# Side-chain swaps in a minibinder against a CaiB/BaiF family protein

The starting design was a 63-residue minibinder that laid its first and third helices against a CaiB/BaiF family protein from Bradymonadales. All structures and binding changes here were computed predictions, not measurements.

Target: MNDTIPLGRREFEKALNDLLRAYQSTEEGQASYHSDDSVRCHHCMFTTGSTDCSFCTYCRDCQNCTYCTQCNECEHCHQSSYCVRSKRCASSSYLILSQDCTDCVFCFGCVGLVKKEFHILNQKFPRDRYFKLVKELKAALQIP

Starting design: GPPPPSPESFQELMKMMDEFADVYAEDPKAGLKLLKKAAKAAKNSGFSRYEIKQMEKILKRLQ

Folding the sequences together gives this model.
């Protein structure tokens, strides 16, 4: 008598995930503020299109982020702000296309940096040169 | 604790932080003034202590 219950692993996991998503959206509506289209987000504000985030504010299309602010398309970031398309970063701000960075500010396409500023592809640049190059890179890579 | 910021308050502050990078690139002093203004606005609008500390940390790193 399990005709209404999917017994295949993938189908069952999908049904369970859909149930959790519906439940989470209801709970997050009570604990989150203006966070439409987000799934399993707790204590988030103005966070959209995101999944498995907690204490995030004004984030879009993020996954598994915590204590992040105004991050876009980021994954597994923590205490990071104003980051775009970055992964596994912590205590960082204004990172673009970077990953595994900690305590960094204004880095573009960087990997594994700690306490750095104005780096592109892990190379340090003067402040004005950094922004000039980043403007050109954003245009070439079609990053807004 | 204080109520969460209004949506308008949030959008304005986030716009200031988005603009900060462009302003700072062209005029560092003007950019830092904008960041200071944003940090004050965040304190007045009920942003979390964590978010405010992040803004202040950025300010300190870039001075």
């Amino acid at each position: 008598m399990n005709d209404t219950i999917p017994l295949g692993r993938r189908e069952f996991e999908k049904a369970l995930n859909d149930l959790l998503r519906a439940y989470q959206s209801t709970e997050e509506g009570q604990a989150s503020y203006h966070s439409d289209d987000s799934v399993r987000c707790h204590h988030c504000m103005f966070t959209t299109g995101s999944t498995d985030c907690s204490f995030c504010t004004y984030c879009r299309d993020c996954q598994n982020c915590t204590y992040c602010t105004q991050c876009n398309e980021c994954e597994h970031c923590h205490q990071s702000s104003y980051c775009v398309r970055s992964k596994r970063c912590a205590s960082s701000s204004y990172l673009i296309l970077s990953q595994d960075c900690t305590d960094c500010v204004f880095c573009f396409g960087c990997v594994g940096l700690v306490k750095k500023e104005f780096h592109i592809l892990n190379q340090k640049f003067p402040r004005d040169r950094y922004f000039k190059l980043v403007k050109e890179l954003k245009a070439a890579l079609q990053i807004p | 604790g204080p109520p969460p910021p209004s949506p308008e308050s949030f959008q304005e502050l986030m716009k200031m932080m988005d603009e900060f990078a462009d302003v700072y690139a062209e005029d560092p002093k003007a950019g830092l003034k904008l960041l200071k203004k944003a940090a004050k606005a965040a304190k007045n609008s009920g942003f979390s202590r964590y978010e405010i500390k992040q803004m202040e940390k950025i300010l300190k790193r870039l001075q």

Helix 1 followed an aromatic stretch of the target. Binder Phe10 rested against target Phe46 and Thr57, Met14 against target Tyr58 and Gln70, Met17 against target Tyr82, and Phe20 against target Tyr94 and Phe106. Further along, binder Tyr24 and Ala25 reached target Arg127 and Phe131. On helix 3, Ile58 and Leu62 added packing, while Lys57 and Arg61 formed salt bridges with acidic target residues.

## Phe10 to Tyr, Met55 to Leu

With Phe10 to Tyr and Met55 to Leu in the binder, the complex was predicted to be about as stable as before. The hydroxyl-bearing ring at position 10 stayed on target Thr57 but traded target Phe46 for Tyr58, perhaps an even exchange. Leu55, on helix 3, only grazed target Tyr82. Neither swap was kept.

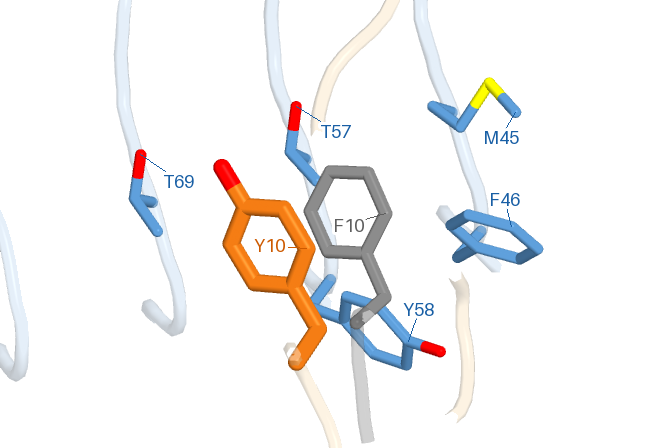
Phe10 to Tyr, with the old side chain gray, the new one orange, and target residues including Phe46, Thr57 and Tyr58 blue. Dashes in these pictures mark polar contacts in a single prediction; the discussion ignores those that don't recur across predictions.

## Pro7 to Val, Tyr50 to Asp

After Pro7 to Val and Tyr50 to Asp, the modelled complex held about as well as before. Valine, early in helix 1, retained target Phe46 but lost His34. The short aspartate on helix 3 gave up tyrosine's packing against target Tyr67 and Gln79, suggesting that it was dispensable. The starting design remained the best so far.

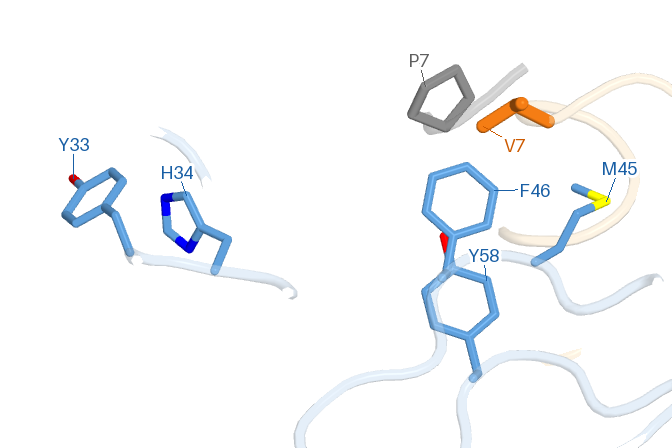
Pro7 to Val beside target His34 and Phe46.

## Pro7 to Glu, Tyr50 to Ser

With Pro7 to Glu and Tyr50 to Ser, predicted binding improved. Glu7 still lay against target Phe46, Ser50 just brushed target Tyr67, and binder Gln54 gained a hydrogen bond to that tyrosine's backbone. The previous variant had also removed the ring at position 50, so its removal alone did not explain the gain. Both swaps were carried forward.

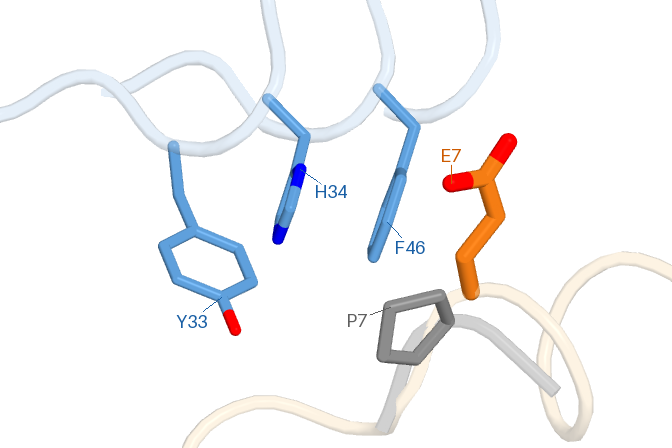
Pro7 to Glu beside target Tyr33, His34 and Phe46.

## Glu51 to Asp, Arg61 to Ile

Computed engagement of the target was essentially unchanged by Glu51 to Asp and Arg61 to Ile. Position 51 moved its hydrogen bond from target Thr57 to Thr69. Isoleucine lost arginine's salt bridges to target Asp103 and Glu117, but in a shifted pose it met target Phe118 and made a backbone hydrogen bond to target Arg127, which may have compensated. The swaps were dropped.

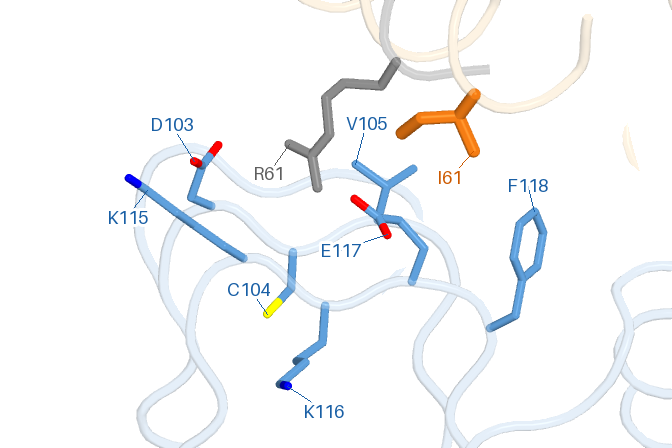
Arg61 to Ile near target Asp103, Val105, Glu117 and Phe118.

## Gln11 to Ser, Asp18 to Ser

Once the binder acquired Gln11 to Ser and Asp18 to Ser, the complex was expected to be about equally stable. These small helix 1 side chains lost Gln11's packing against target Tyr58 and Asp18's hydrogen bond to target Gln70. Those contacts apparently contributed little, and neither serine was adopted.

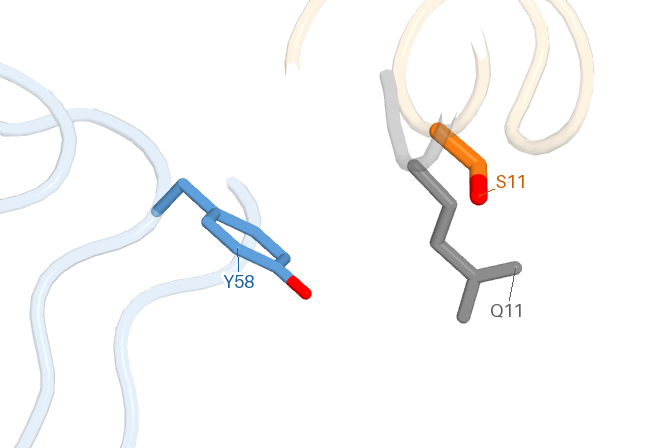
Gln11 to Ser beside target Tyr58.

## Pro4 to Ser, Ala25 to Thr

Owing to Pro4 to Ser and Ala25 to Thr, the modelled complex weakened. The binder's opening loop lost proline's contact with target Met45, and binder Ile58 left target Tyr82. Thr25 preserved alanine's contacts, so lost nonpolar packing was a plausible cause, although branched threonine also suits helices less well. The pair was discarded.

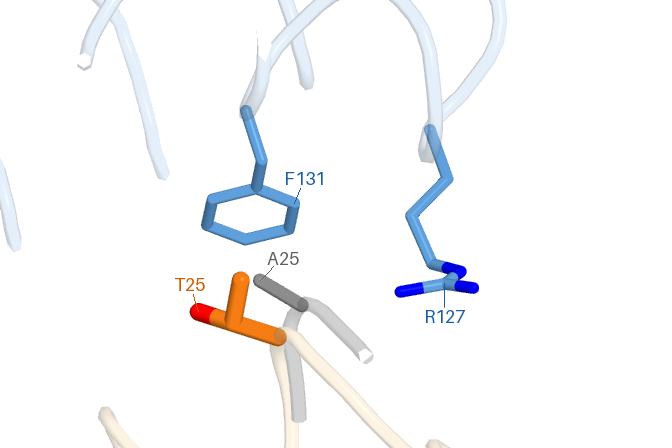
Ala25 to Thr beside target Arg127 and Phe131.

## Met17 to Gln, Phe20 to Asn

With Met17 to Gln and Phe20 to Asn, predicted binding suffered badly. The original side chains, midway along helix 1, had covered target Tyr82, Tyr94 and Phe106. Polar amides probably made poor partners for that aromatic surface, but the variant could not be placed reliably, leaving its contacts unknown. It was set aside.

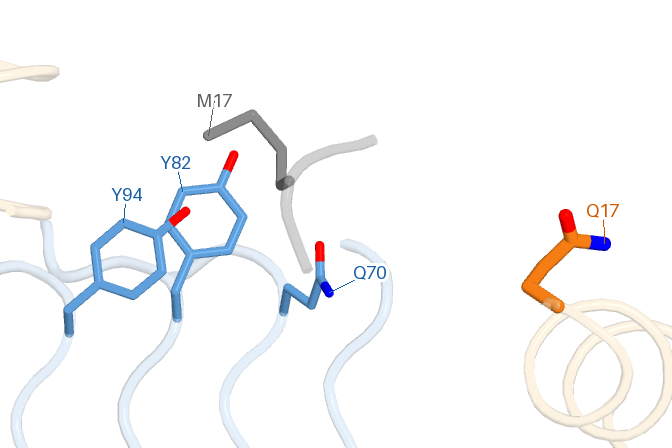
Met17 to Gln near target Gln70, Tyr82 and Tyr94, with the variant laid onto the earlier design's pose.

## Lys57 to Thr, Arg61 to His

Predicted engagement persisted at about the same level after Lys57 to Thr and Arg61 to His. Helix 3 lost its salt bridges to target Asp103 and Glu117. The pose shifted, however, bringing binder Ala21 against target Phe131 and pairing binder Asp22 with target Lys138, possibly offsetting the loss. The best design so far stood.

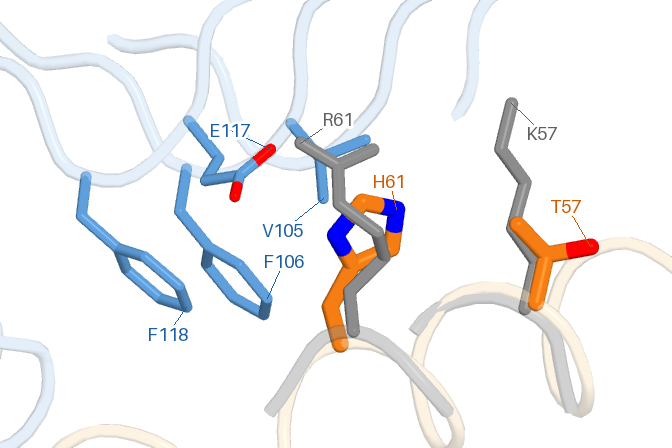
Arg61 to His and Lys57 to Thr with target Val105, Phe106 and Glu117, the old binder laid onto the new pose.

## Phe10 to Leu, Arg61 to Ile

Given Phe10 to Leu and Arg61 to Ile, the complex was predicted to remain about as stable. Leucine kept nonpolar contact with target Phe46 and Thr57, though it lost Tyr58. Ile61 again replaced salt bridges with packing against target Phe118, and binder Glu26 paired with target Lys135. Gains and losses seemed to balance, and neither swap was retained.

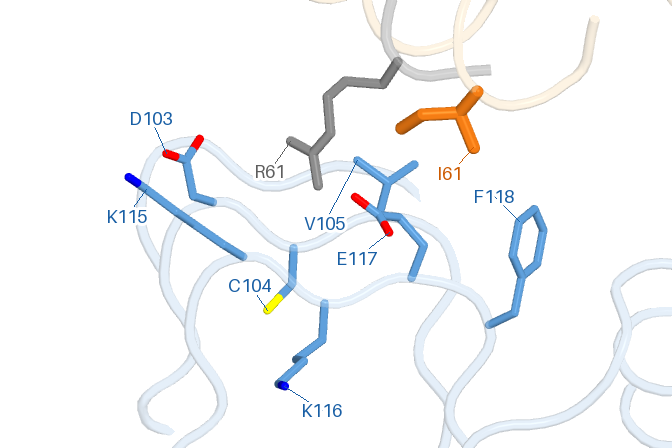
Arg61 to Ile among target Asp103, Val105, Glu117 and Phe118.

## Phe10 to Pro, Met14 to Gln

As a result of Phe10 to Pro and Met14 to Gln, the computed complex weakened. Proline touched target Tyr58 but no longer Phe46 or Thr57, and may also have strained the helix. Gln14 preserved methionine's packing and added a hydrogen bond to target Gln70, making position 10 the likelier, though unproven, cause. Both were dropped.

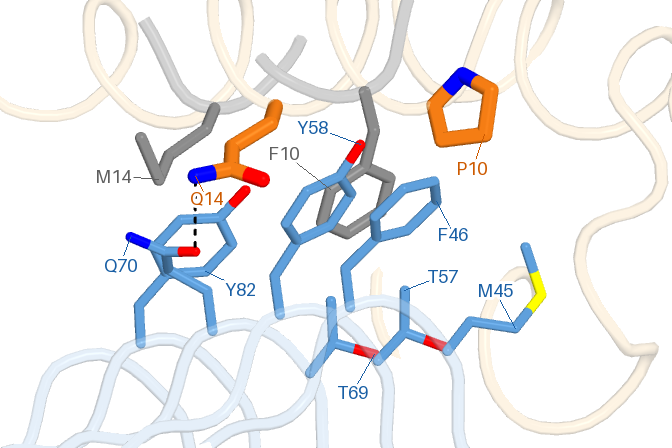
Phe10 to Pro and Met14 to Gln near target Phe46, Thr57, Tyr58 and Gln70.

## Met14 to Glu, Arg61 to Ser

In the case of Met14 to Glu and Arg61 to Ser, predicted binding suffered. Glu14 still lay against target Tyr58 and Gln70, where shielding its charge from water may have been costly. Ser61 lost arginine's salt bridges without supplying the packing that isoleucine or histidine had offered. The variant was not kept.

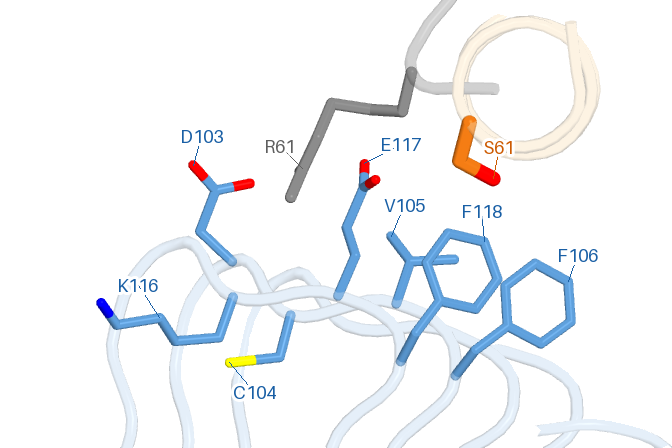
Arg61 to Ser near target Asp103, Val105 and Glu117.

## Met14 to Arg, Glu26 to Asp

Modelled engagement of the target intensified with Met14 to Arg and Glu26 to Asp. Arginine, with its long stem and hydrogen-donating tip, kept methionine's contacts, reached target Tyr82 and bonded to the backbone of target Gln70. Asp26 formed a salt bridge with target Lys135, whereas glutamate had merely skimmed target Arg127. The pose shifted, moving binder Phe20 off target Tyr94 and onto Phe131. Either swap could have driven the gain, and both entered the best design so far.

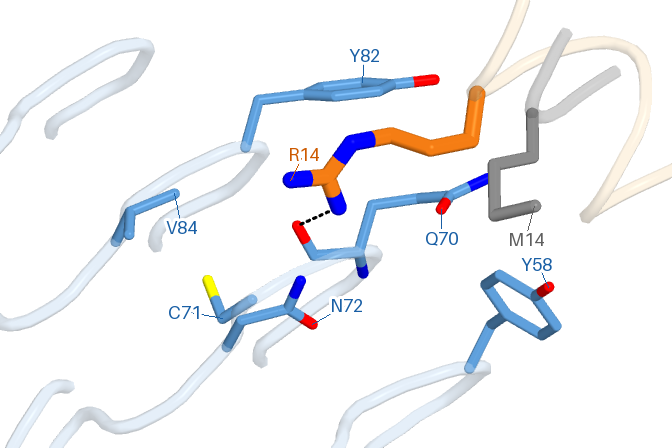
Met14 to Arg among target Tyr58, Gln70 and Tyr82.

## Glu7 to Asp, Glu51 to Lys

When the binder took on Glu7 to Asp and Glu51 to Lys, the complex was predicted to be less stable. Locally little looked amiss: Asp7 hydrogen-bonded to target Tyr58 where glutamate had packed, and Lys51 settled against target Thr69. However, binder Arg14 lost target Tyr82 and its bond to the target Gln70 backbone, a possible indirect cost. Neither swap was kept.

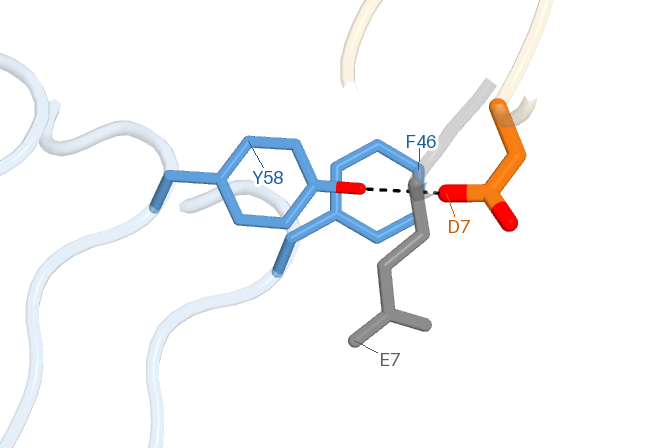
Glu7 to Asp beside target Phe46 and Tyr58.

## Arg14 to Leu, Ala25 to Asp

Owing to Arg14 to Leu and Ala25 to Asp, the modelled complex weakened sharply. Leucine kept arginine's packing partners, but its side chain could not bond to the target Gln70 backbone. Asp25 gained a salt bridge with target Lys135 yet put a charge against target Phe131, which binder Phe20 and Ala21 left as the pose shifted. Both swaps may have hurt, and both were discarded.

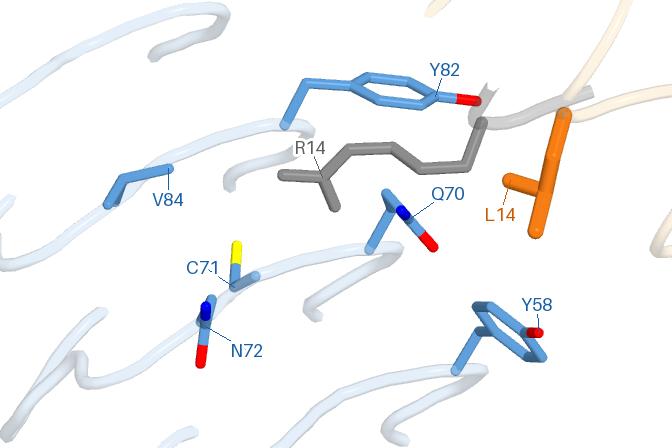
Arg14 to Leu among target Tyr58, Gln70 and Tyr82.

## Leu13 to Phe, Gln54 to Arg

With Leu13 to Phe and Gln54 to Arg, computed binding declined. Arg54 maintained glutamine's hydrogen bond to target Ser81. The larger Phe13 pressed against target Tyr82, which leucine had hardly reached, while binder Arg14 lost both that ring and its bond to the target Gln70 backbone. The helix 1 neighbours may have competed for room. The pair was dropped.

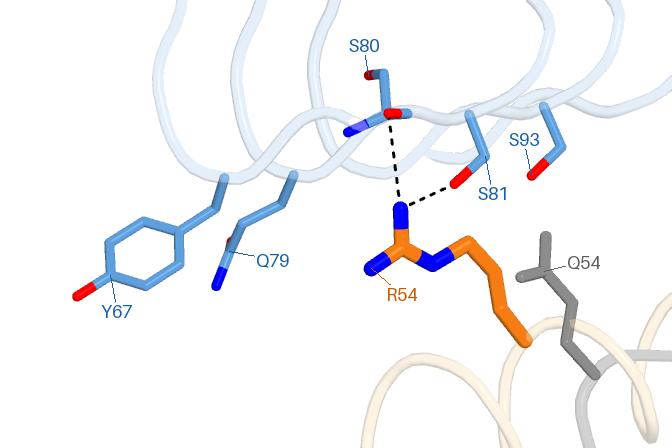
Gln54 to Arg near target Tyr67, Ser81 and Ser93.

## Ala25 to Asp, Gln54 to His

Predicted engagement waned in the variant carrying Ala25 to Asp and Gln54 to His. Histidine exchanged the hydrogen bond to target Ser81 for one to the target Tyr67 backbone, plus broader packing. As in the earlier Asp25 variant, the pose shifted and binder Phe20 and Ala21 left target Phe131, suggesting that a carboxylate fitted poorly there. Neither swap went forward.

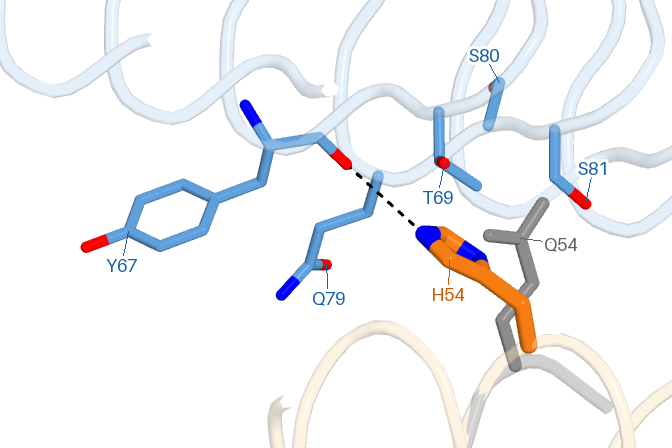
Gln54 to His near target Tyr67, Thr69 and Ser81, with the old binder laid onto the new pose.

## Tyr24 to Leu, Asp26 to Gln

With Tyr24 to Leu and Asp26 to Gln in place, the complex was expected to be less stable. Leucine kept target Phe131 and added Phe106 and Arg127, but neutral Gln26 lost the salt bridge to target Lys135. That pairing may have helped position helix 1, since the pose moved and binder Arg14 lost its bond to the target Gln70 backbone. The variant was set aside.

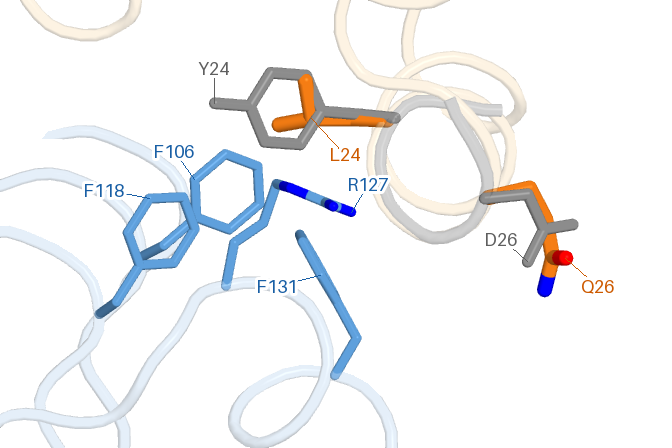
Tyr24 to Leu and Asp26 to Gln near target Phe106, Arg127 and Phe131, with the old binder laid onto the new pose.

## Ala21 to Gln, Lys57 to Arg

Following Ala21 to Gln and Lys57 to Arg, the modelled complex strengthened. Alanine had touched only target Phe131, whereas the longer glutamine spanned target Tyr94 and Phe131, even as binder Met17 and Phe20 gave up some aromatic packing. Position 57 had no lasting target contact before or after. Gln21 was therefore the likelier contributor, though it was never tested alone. Both swaps were kept.

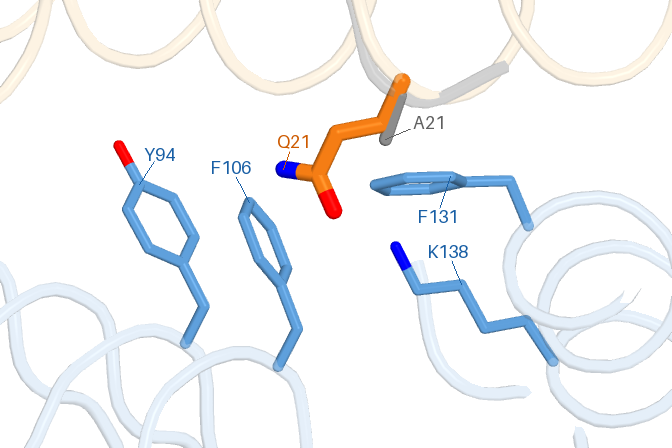
Ala21 to Gln among target Tyr94, Phe106 and Phe131.

## Phe10 to Met, Met17 to Leu

As for Phe10 to Met and Met17 to Leu, predicted binding suffered greatly. Met10 retained target Phe46 and Tyr58 but lost target Thr57 and the backbone hydrogen bond to target Gln70. Leu17 still met target Tyr82, while binder Arg14 lost that ring and its bond to the target Gln70 backbone. Both replacements were hydrophobic, so shape probably mattered. Neither was adopted.

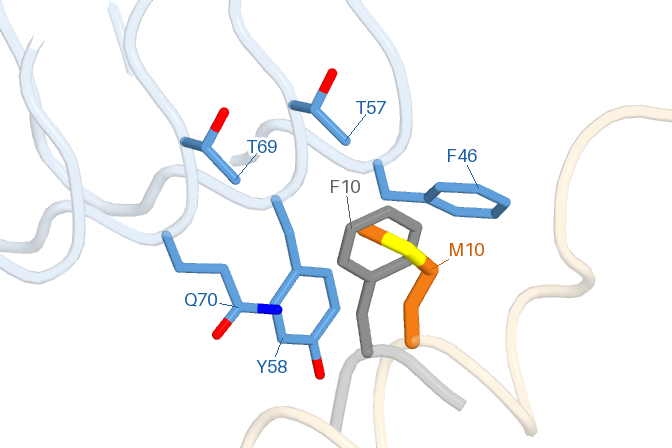
Phe10 to Met near target Phe46, Thr57, Tyr58 and Gln70.

## What this target wants from a binder

The best design overall carried Pro7 to Glu, Met14 to Arg, Ala21 to Gln, Glu26 to Asp, Tyr50 to Ser and Lys57 to Arg. It was predicted to bind far better than the start, with a confidently modelled interface.

Final design: GPPPPSEESFQELRKMMDEFQDVYADDPKAGLKLLKKAAKAAKNSGFSRSEIKQMERILKRLQ

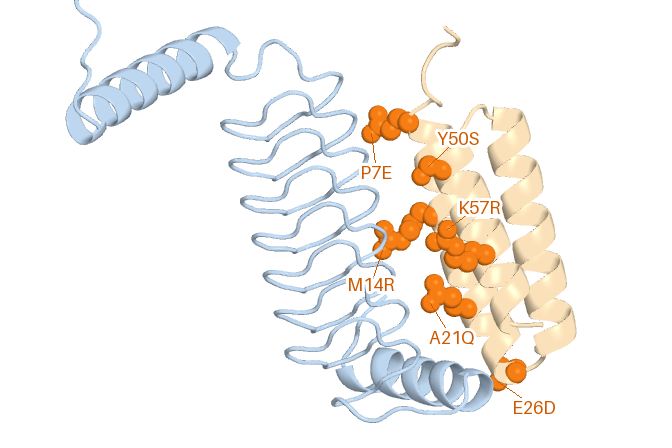
The final complex, with the target pale blue, the binder pale orange and side chains that differ from the start as orange spheres.

The predictions favored a first helix fitted closely to the target's aromatic surface: a ring at position 10 against target Phe46, Thr57 and Tyr58, flexible Met17 on target Tyr82, Gln21 reaching target Tyr94 and Phe131, and Tyr24 and small Ala25 against that same phenylalanine. They favored charged residues with suitable partners, notably Arg14 bonding to the target Gln70 backbone and Asp26 pairing with target Lys135.

On helix 3, the favored design placed polar Gln54 by target Ser81 and Ser93, hydrophobic Ile58 on target Tyr94 and Phe106, and Leu62 on target Phe118 and Phe131. Binder Arg61 paired with target Glu117, although earlier variants had tolerated replacements that supplied packing.

The predictions disfavored variants with amides at both 17 and 20, proline at 10, methionine at 10 together with leucine at 17, or aspartate at 25. Once Arg14 was present, every variant that lost its bond to the target Gln70 backbone fared worse. Because the swaps came in pairs, these preferences for individual positions remained inferences.